Nanobody substitutions against a MaoC-like domain

The binder, a nanobody, covered a patch of beta strands and neighbouring loops on a bacterial MaoC-like domain-containing protein, a surface that mixed aromatic and acidic side chains. Every structure and binding effect described here was predicted by computation, not measured.

Target sequence: MQFIAWGGIVAGIASFRFSDLSEGQEFAFDVAIRAEDIDTYARVSGDVSPLHMDAAFAKQRGFRGRVAHGGLLGAYISRMVGVHCPGQNALLQALDLKFLKPFYEGDTAHVTAQVDMLSAATQVMVLKVQITDASTGQVHVRGKAQVGFTRSIGE

Starting nanobody: QVQLQESGGGLVMTGGSLRLSCAVSGRTKILNVLAWFRQAPGKEREFVSGMILHDGSTYSADSVKDRFTISRDKTKNTVYLQMNSLKPEDTAVYYCAAPTRLSADLQLLLRSKWYWGQGTQVTVSS

The two are predicted to dock like this:
Amino acid sequence: MQFIAWGGIVAGIASFRFSDLSEGQEFAFDVAIRAEDIDTYARVSGDVSPLHMDAAFAKQRGFRGRVAHGGLLGAYISRMVGVHCPGQNALLQALDLKFLKPFYEGDTAHVTAQVDMLSAATQVMVLKVQITDASTGQVHVRGKAQVGFTRSIGE
Amino acid sequence: QVQLQESGGGLVMTGGSLRLSCAVSGRTKILNVLAWFRQAPGKEREFVSGMILHDGSTYSADSVKDRFTISRDKTKNTVYLQMNSLKPEDTAVYYCAAPTRLSADLQLLLRSKWYWGQGTQVTVSS
């Protein structure tokens, strides 16, 4: 009970300032990839390609079933940046991802970030990011996010 | 990587006070959170108090929040647990611990690797 409540305090939207961060700090969350998430991403993005929407089509092409959009996986990196590290002060400036293996509906994605570089002159952070399959531990996505920091006017 | 070493345990009478120390060494700047846990004989390890290192905010278990205070000395890389008004039910081995990754998901946080100290015994006699 008490550890859960303390975890809830840590689980809010983070507010790291640039000066609060150090190289090597790590952050993680899990997300279950549901059919409805793929459907919602297709609706929002317009990417209705049958690789994502039609399991029979995907299976004919050698995939296990409906393939999650690479863009949806990028959205999980956006969550890492905007919620966890650095959180509310974040401005995502660049995202470079390599998609090494597909994710499917029903998979659980383990999303991680590590502070790779901090530039005091520019107030820019680079995160090394990965998305691994929670069941196998294999890396399916890796890359980097370049993150700037915003401030309230008058601070 | 990161090493944690507790000290300051001992025997104390009911109503007394102790201050536990956790010396942190190694790659200390990678840590986000430091916490104290305790384990009494025959019981599961339980959370006592924790600190978010970048802003100094703290949270303590309800059973100790009015009596225990967590604090930090950045110059010595040391975190303290001030324990006042000690009771026999506070008797336990106290551990300093830090998760390797910060996670909003409690199950993921619990399953993640933690750095643990060796523990220090606190015994409160009546």

Numbering runs sequentially along each chain, not by an antibody scheme. All substitutions were in the nanobody, and each design was built on the best one so far, called the template.

The first design, Asn32→Leu + Leu102→Asn, was predicted to reduce affinity relative to the starting nanobody. In CDR1, Asn32 had hydrogen-bonded to target Gln25 and the Glu26 backbone. In CDR3, Leu102 had rested against target Val10 and Phe27. No reliable bound structure emerged, but swapping polar and nonpolar character plausibly mismatched both sites.

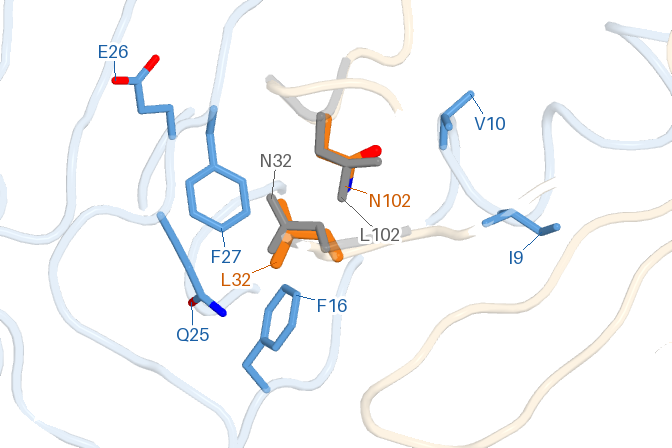
Asn32→Leu and Leu102→Asn near target Gln25, Glu26 and Phe27, with old side chains gray, new ones orange and target residues blue. Each close-up shows one of several predicted models, with close polar atoms joined by dashes; the text follows the consensus of the predictions, so the two can differ.

For predicted binding, His54→Tyr + Leu106→Tyr was beneficial. In CDR2, Tyr54 kept the histidine's packing against target Phe16 and Asp20, and added packing on Ser15 and a hydrogen bond to its backbone. In CDR3, Tyr106 lay against target Phe3, as leucine had. The new contacts pointed to position 54, though neither substitution was tested alone. This design became the template.

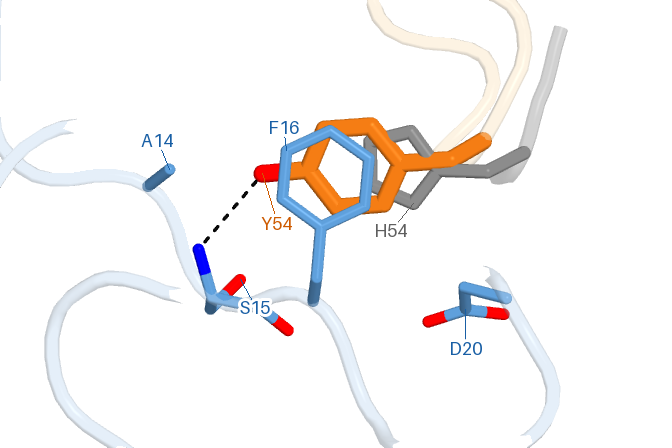
His54→Tyr beside target Ser15, Phe16 and Asp20.

Tyr106→Glu + Leu108→Lys appeared in the model to make the binder far less potent than the template, and no dependable placement was found. Tyr106 had covered target Phe3, while Leu108, also in CDR3, had spanned target Ala28, Phe29, Asp30 and His110. Burying charges at these sites would probably cost hydration energy.

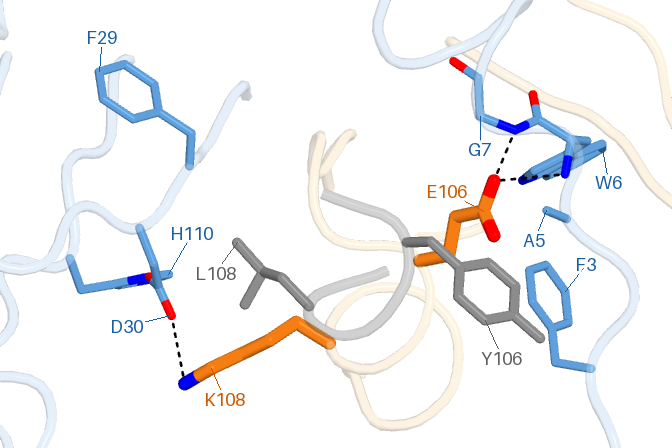
Tyr106→Glu and Leu108→Lys near target Phe3, Phe29, Asp30 and His110.

With Thr100→Lys + Gln107→Glu in CDR3, computed binding was stronger than for the template. Thr100 had only grazed target Glu26, whereas the longer, positive lysine packed against it and formed a salt bridge, a likely source of the gain. Position 107 made no lasting contact either way. Nearby, binder Ala104 replaced Ser103 in bonding to the target Ala28 backbone, and binder Asp105 bonded to the target Asp30 backbone. Both substitutions were kept.

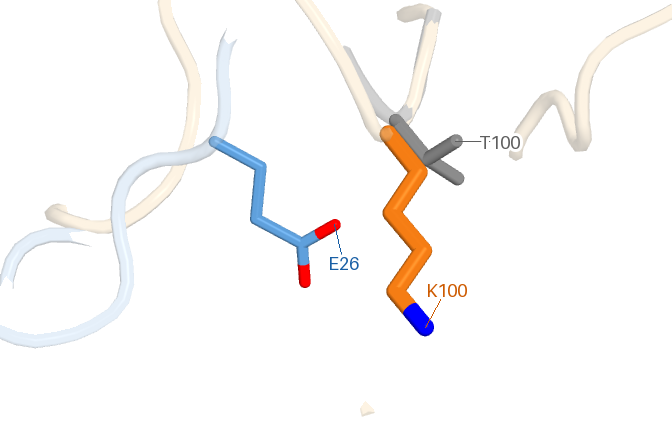
Thr100→Lys beside target Glu26.

According to the model, Ile30→Val + Leu102→Ile probably lowered affinity. Val30 in CDR1 still touched target Gly24. Ile102 kept its backbone bonds to target Glu26 and Ala28 and its packing on Phe27, and added Val10. However, binder Ala104 lost its bond to target Ala28, so branching close to the backbone at 102 may have disturbed the loop.

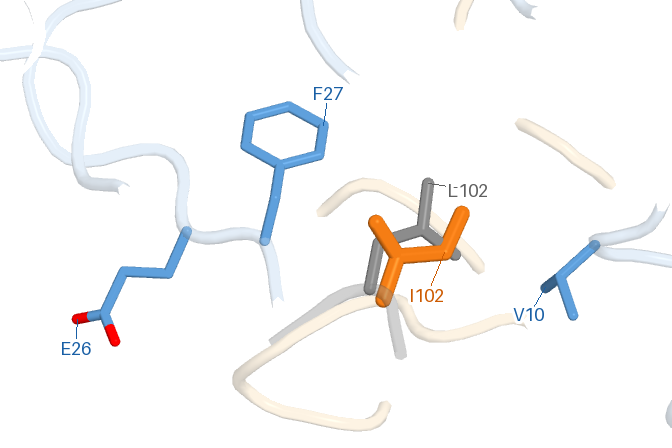
Leu102→Ile near target Val10, Glu26 and Phe27.

Following Tyr54→Phe + Tyr106→Leu, the modelled complex showed greatly impaired binding. Phe54 still met target Phe16 and Asp20 but, lacking a hydroxyl, lost the hydrogen bonds to Ser15. Leu106 matched tyrosine's contacts with target Phe3 and Trp6. The missing hydroxyl was the likelier cause, although binder Ala104 and Asp105 also lost their hydrogen bonds to the target backbone.

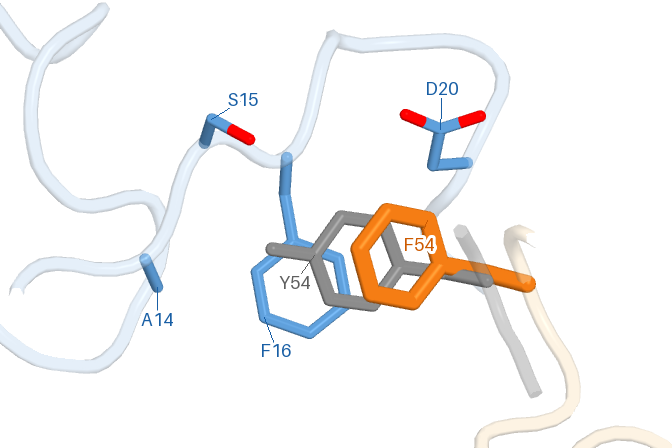
Tyr54→Phe beside target Ser15, Phe16 and Asp20.

Tyr54→Asn + Arg101→Leu was predicted to reduce affinity sharply. Asn54 gave up target Ser15 and bonded instead to Gln25 and the Asp20 backbone. In CDR3, Arg101 had formed a salt bridge with target Glu26 and a hydrogen bond to His110, whereas leucine merely packed on Glu26 and Ala28. The bonds from binder Ala104 and Asp105 disappeared again. Asparagine's new bonds evidently did not offset these losses.

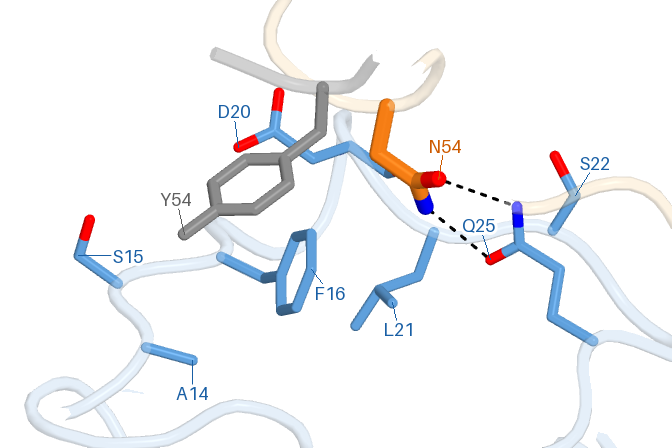
Tyr54→Asn among target Ser15, Phe16, Asp20 and Gln25.

Arg27→Pro + Tyr106→Met was harmful to predicted binding. Arg27 in CDR1 had brushed target Glu23 and Gly24, and proline made no sustained contact. Met106 kept target Phe3 but lost Trp6. Either thinner coverage of this aromatic pair or a stiffened CDR1 could have been responsible.

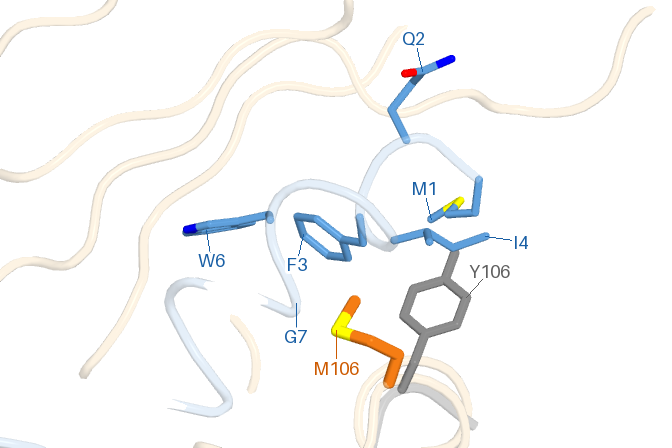
Tyr106→Met near target Phe3 and Trp6.

Tyr54→Ser + Ala104→Tyr was expected to leave the binder much less potent. Tyr104 retained its backbone bond to target Ala28, added packing on Val10, Phe27 and His84, and bonded to the His84 backbone. Ser54, however, touched only target Phe16, presumably being too short to place its hydroxyl at Ser15. Any benefit of the larger residue at 104 was hidden in the combined result.

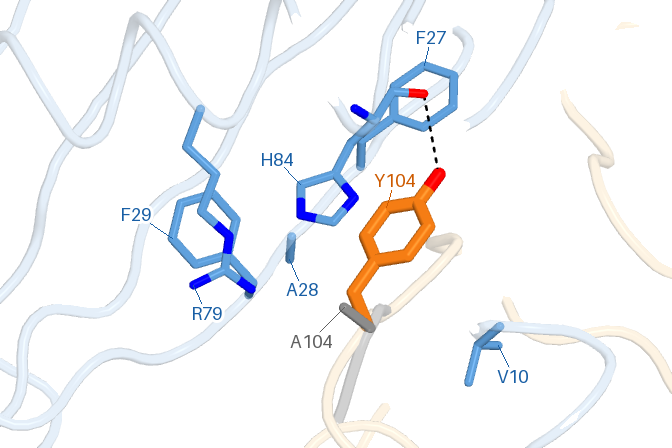
Ala104→Tyr near target Val10, Phe27, Ala28 and His84.

With Lys29→Arg + Trp114→Asn in place, predicted binding was far weaker, and the complex could not be modelled convincingly. Lys29 in CDR1 had only skimmed target Ser22 and Gln25, and Trp114 in CDR3 had only skimmed target Trp6. Such light contacts did not explain the drop. The tryptophan may have supported the binder's own loop.

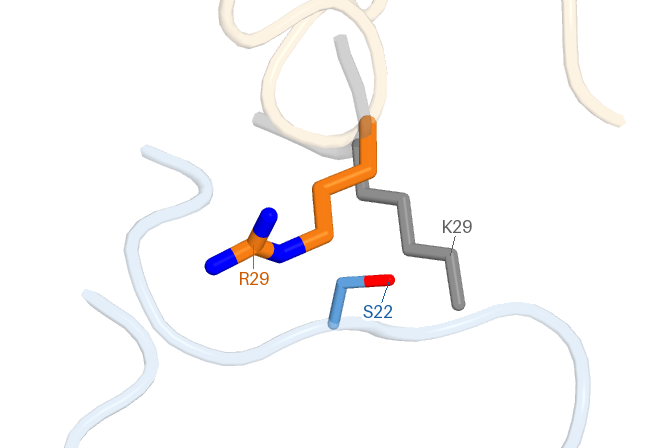
Lys29→Arg beside target Ser22.

The model indicated that Ile30→Leu + Ser103→Gln probably lowered affinity a great deal. Leu30 sat on target Gly24 as before, and Gln103 in CDR3 remained, like serine, only loosely near target Val10 and Ala28. The damage may have been indirect, since binder Lys100 lost its salt bridge to target Glu26 and binder Asp105 its bond to target Asp30.

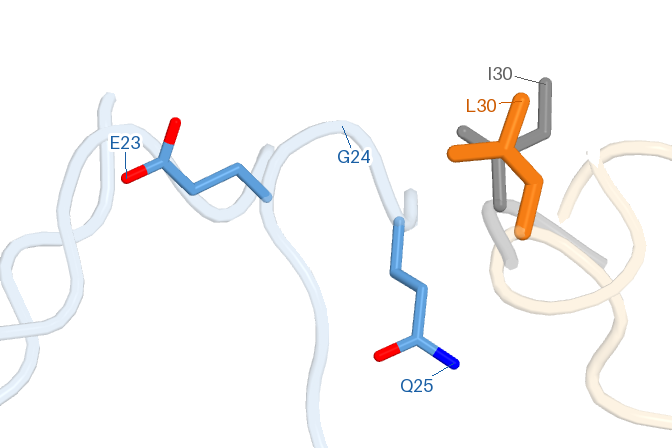
Ile30→Leu near target Glu23, Gly24 and Gln25.

After Tyr59→Leu + Arg101→Ser, computed binding was impaired. Leu59 in CDR2 preserved tyrosine's packing on target Ala5 and Ile9. Ser101 hydrogen-bonded to target Glu26 but gave up the salt bridge and the bond to His110. Together with the leucine tried earlier, this suggested that position 101 benefited from a long, positive side chain.

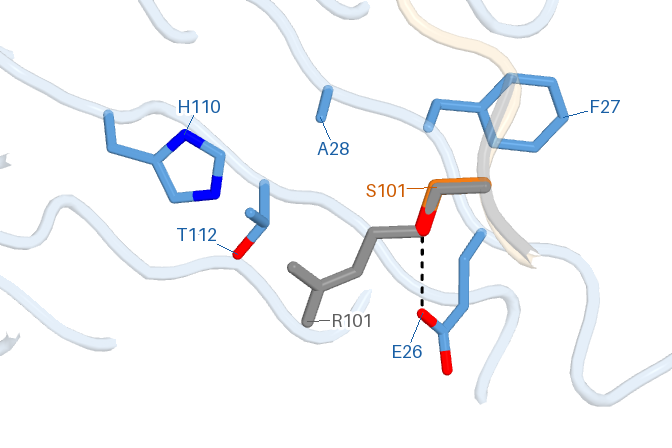
Arg101→Ser near target Glu26 and His110.

Tyr106→Leu + Leu109→Gln was predicted to enhance affinity over the template. Leu106 still covered target Phe3 and Trp6, and Gln109 in CDR3 met target Trp6 as leucine had. Binder Tyr59 gained a bond to the target Gly8 backbone, while binder Lys100 lost its salt bridge, so the contacts gave no clear explanation. The pair was carried forward. Because Leu106 was tolerated here, the large drop with Tyr54→Phe + Tyr106→Leu pointed more firmly to position 54.

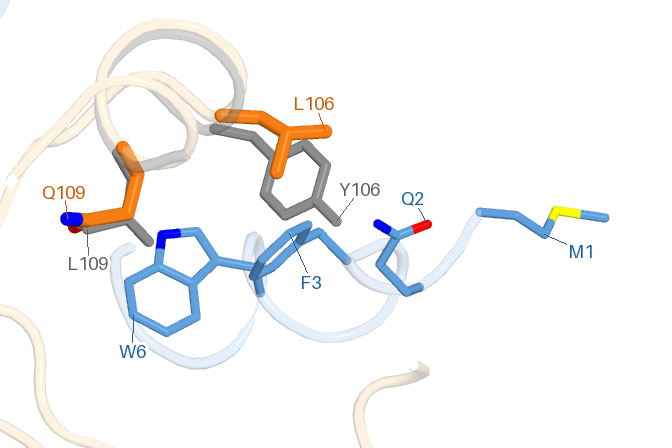
Tyr106→Leu and Leu109→Gln near target Phe3 and Trp6.

Ile30→Ser + Pro99→Ser benefited predicted binding. Ser30 still touched target Gly24, while Ser99 in CDR3 lost proline's faint contact with target Trp6. The binder shifted: its Lys100 gained a backbone bond to target Glu26, its Asn32 packed on Gln25, and its Ile52 moved from Ile9 to Trp6. Binder Tyr54 let go of target Asp20 and one bond to Ser15, but kept the bond to that residue's backbone. Removing proline may have freed the loop to settle against the strand. This design became the template.

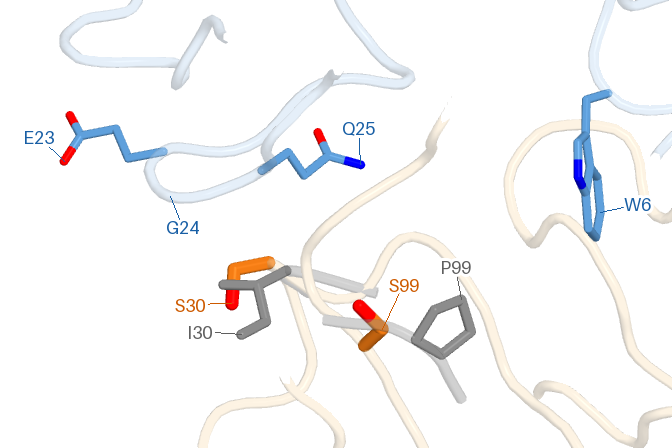
Ile30→Ser and Pro99→Ser near target Trp6, Gly24 and Gln25.

Leu102→Pro + Asp105→Ser was computed to make the binder far less potent, with no trustworthy bound structure. Leu102 had nestled among target Trp6, Phe16 and Phe27 while pairing with the backbone of Glu26 and Ala28. Asp105 had only grazed target Phe3. Proline has no amide hydrogen to donate, so broken strand pairing was the likeliest explanation.

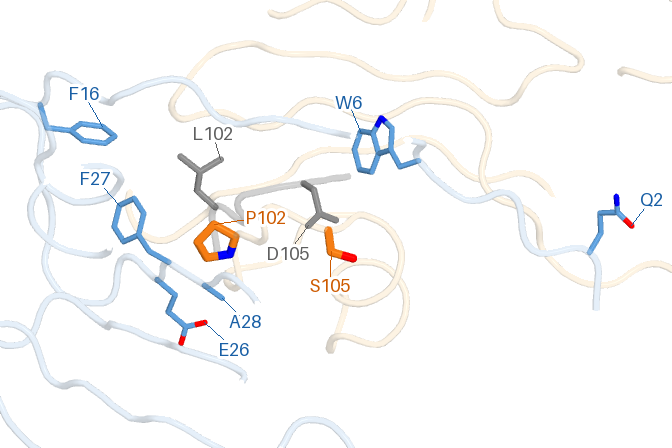
Leu102→Pro and Asp105→Ser near target Trp6, Phe16, Glu26, Phe27 and Ala28.

With Gly50→Asp + Ala104→Pro, modelled binding was weaker than for the template. Pro104 kept contact with target Phe29 and reached His84, but lost the backbone bond to Ala28, as its chemistry would suggest. In CDR2, Asp50 lost glycine's slight contact with target Trp6, and nearby binder Ile52 also left that ring. Either substitution could have contributed.

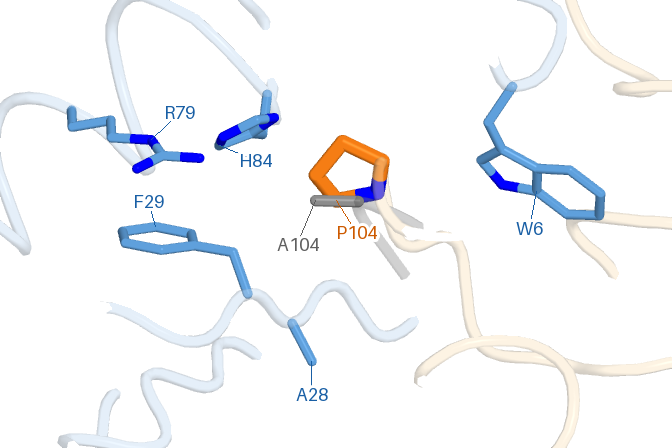
Ala104→Pro near target Ala28, Phe29 and His84.

In the model, Tyr54→Ile + Ala104→Leu probably lowered affinity substantially. Leu104 reproduced alanine's backbone bond to target Ala28 and its packing on Phe29. Ile54 packed on target Phe16 and Asp20 but could not bond to the Ser15 backbone. Every replacement of Tyr54 had lost that bond and accompanied a large predicted drop, though always alongside a second substitution.

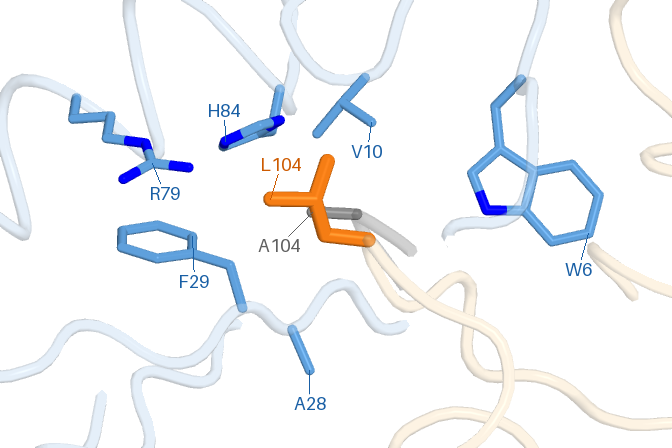
Ala104→Leu near target Ala28, Phe29 and His84.

The best design overall was therefore the template produced by Ile30→Ser + Pro99→Ser. It carried Ile30→Ser + His54→Tyr + Pro99→Ser + Thr100→Lys + Gln107→Glu + Leu109→Gln, with position 106 back to leucine. Its predicted binding was far better than that of the start, and its interface was modelled with confidence, with the Lys100 salt bridge present again.

Final nanobody: QVQLQESGGGLVMTGGSLRLSCAVSGRTKSLNVLAWFRQAPGKEREFVSGMILYDGSTYSADSVKDRFTISRDKTKNTVYLQMNSLKPEDTAVYYCAASKRLSADLELQLRSKWYWGQGTQVTVSS

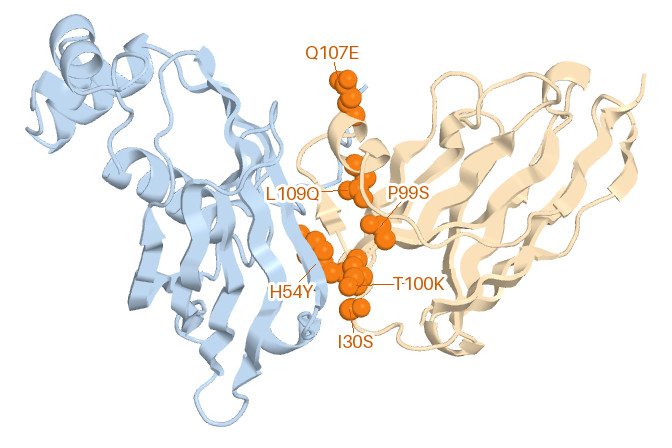
The whole final complex, with the target pale blue, the binder pale orange and side chains that differ from the start as orange spheres.

The predictions favored a binder that laid CDR3 along the target strand at Glu26 to Ala28, pairing through the backbone of binder positions 100, 102 and 104. They favored positive side chains at 100 and 101 facing target Glu26, leucine at 102 among Trp6, Phe16 and Phe27, and leucine at 108 over Ala28 to Asp30 and His110. Outside CDR3, they favored tyrosine at 54 to reach the target Ser15 backbone, asparagine at 32 to bond with Gln25 and Glu26, and nonpolar residues at 33 and 52 against Trp6. Since substitutions always came in pairs, each preference remained an inference. On that evidence, the changes to avoid were proline at 102 or 104, charges at 106 and 108, an uncharged residue at 101, and any loss of the tyrosine at 54.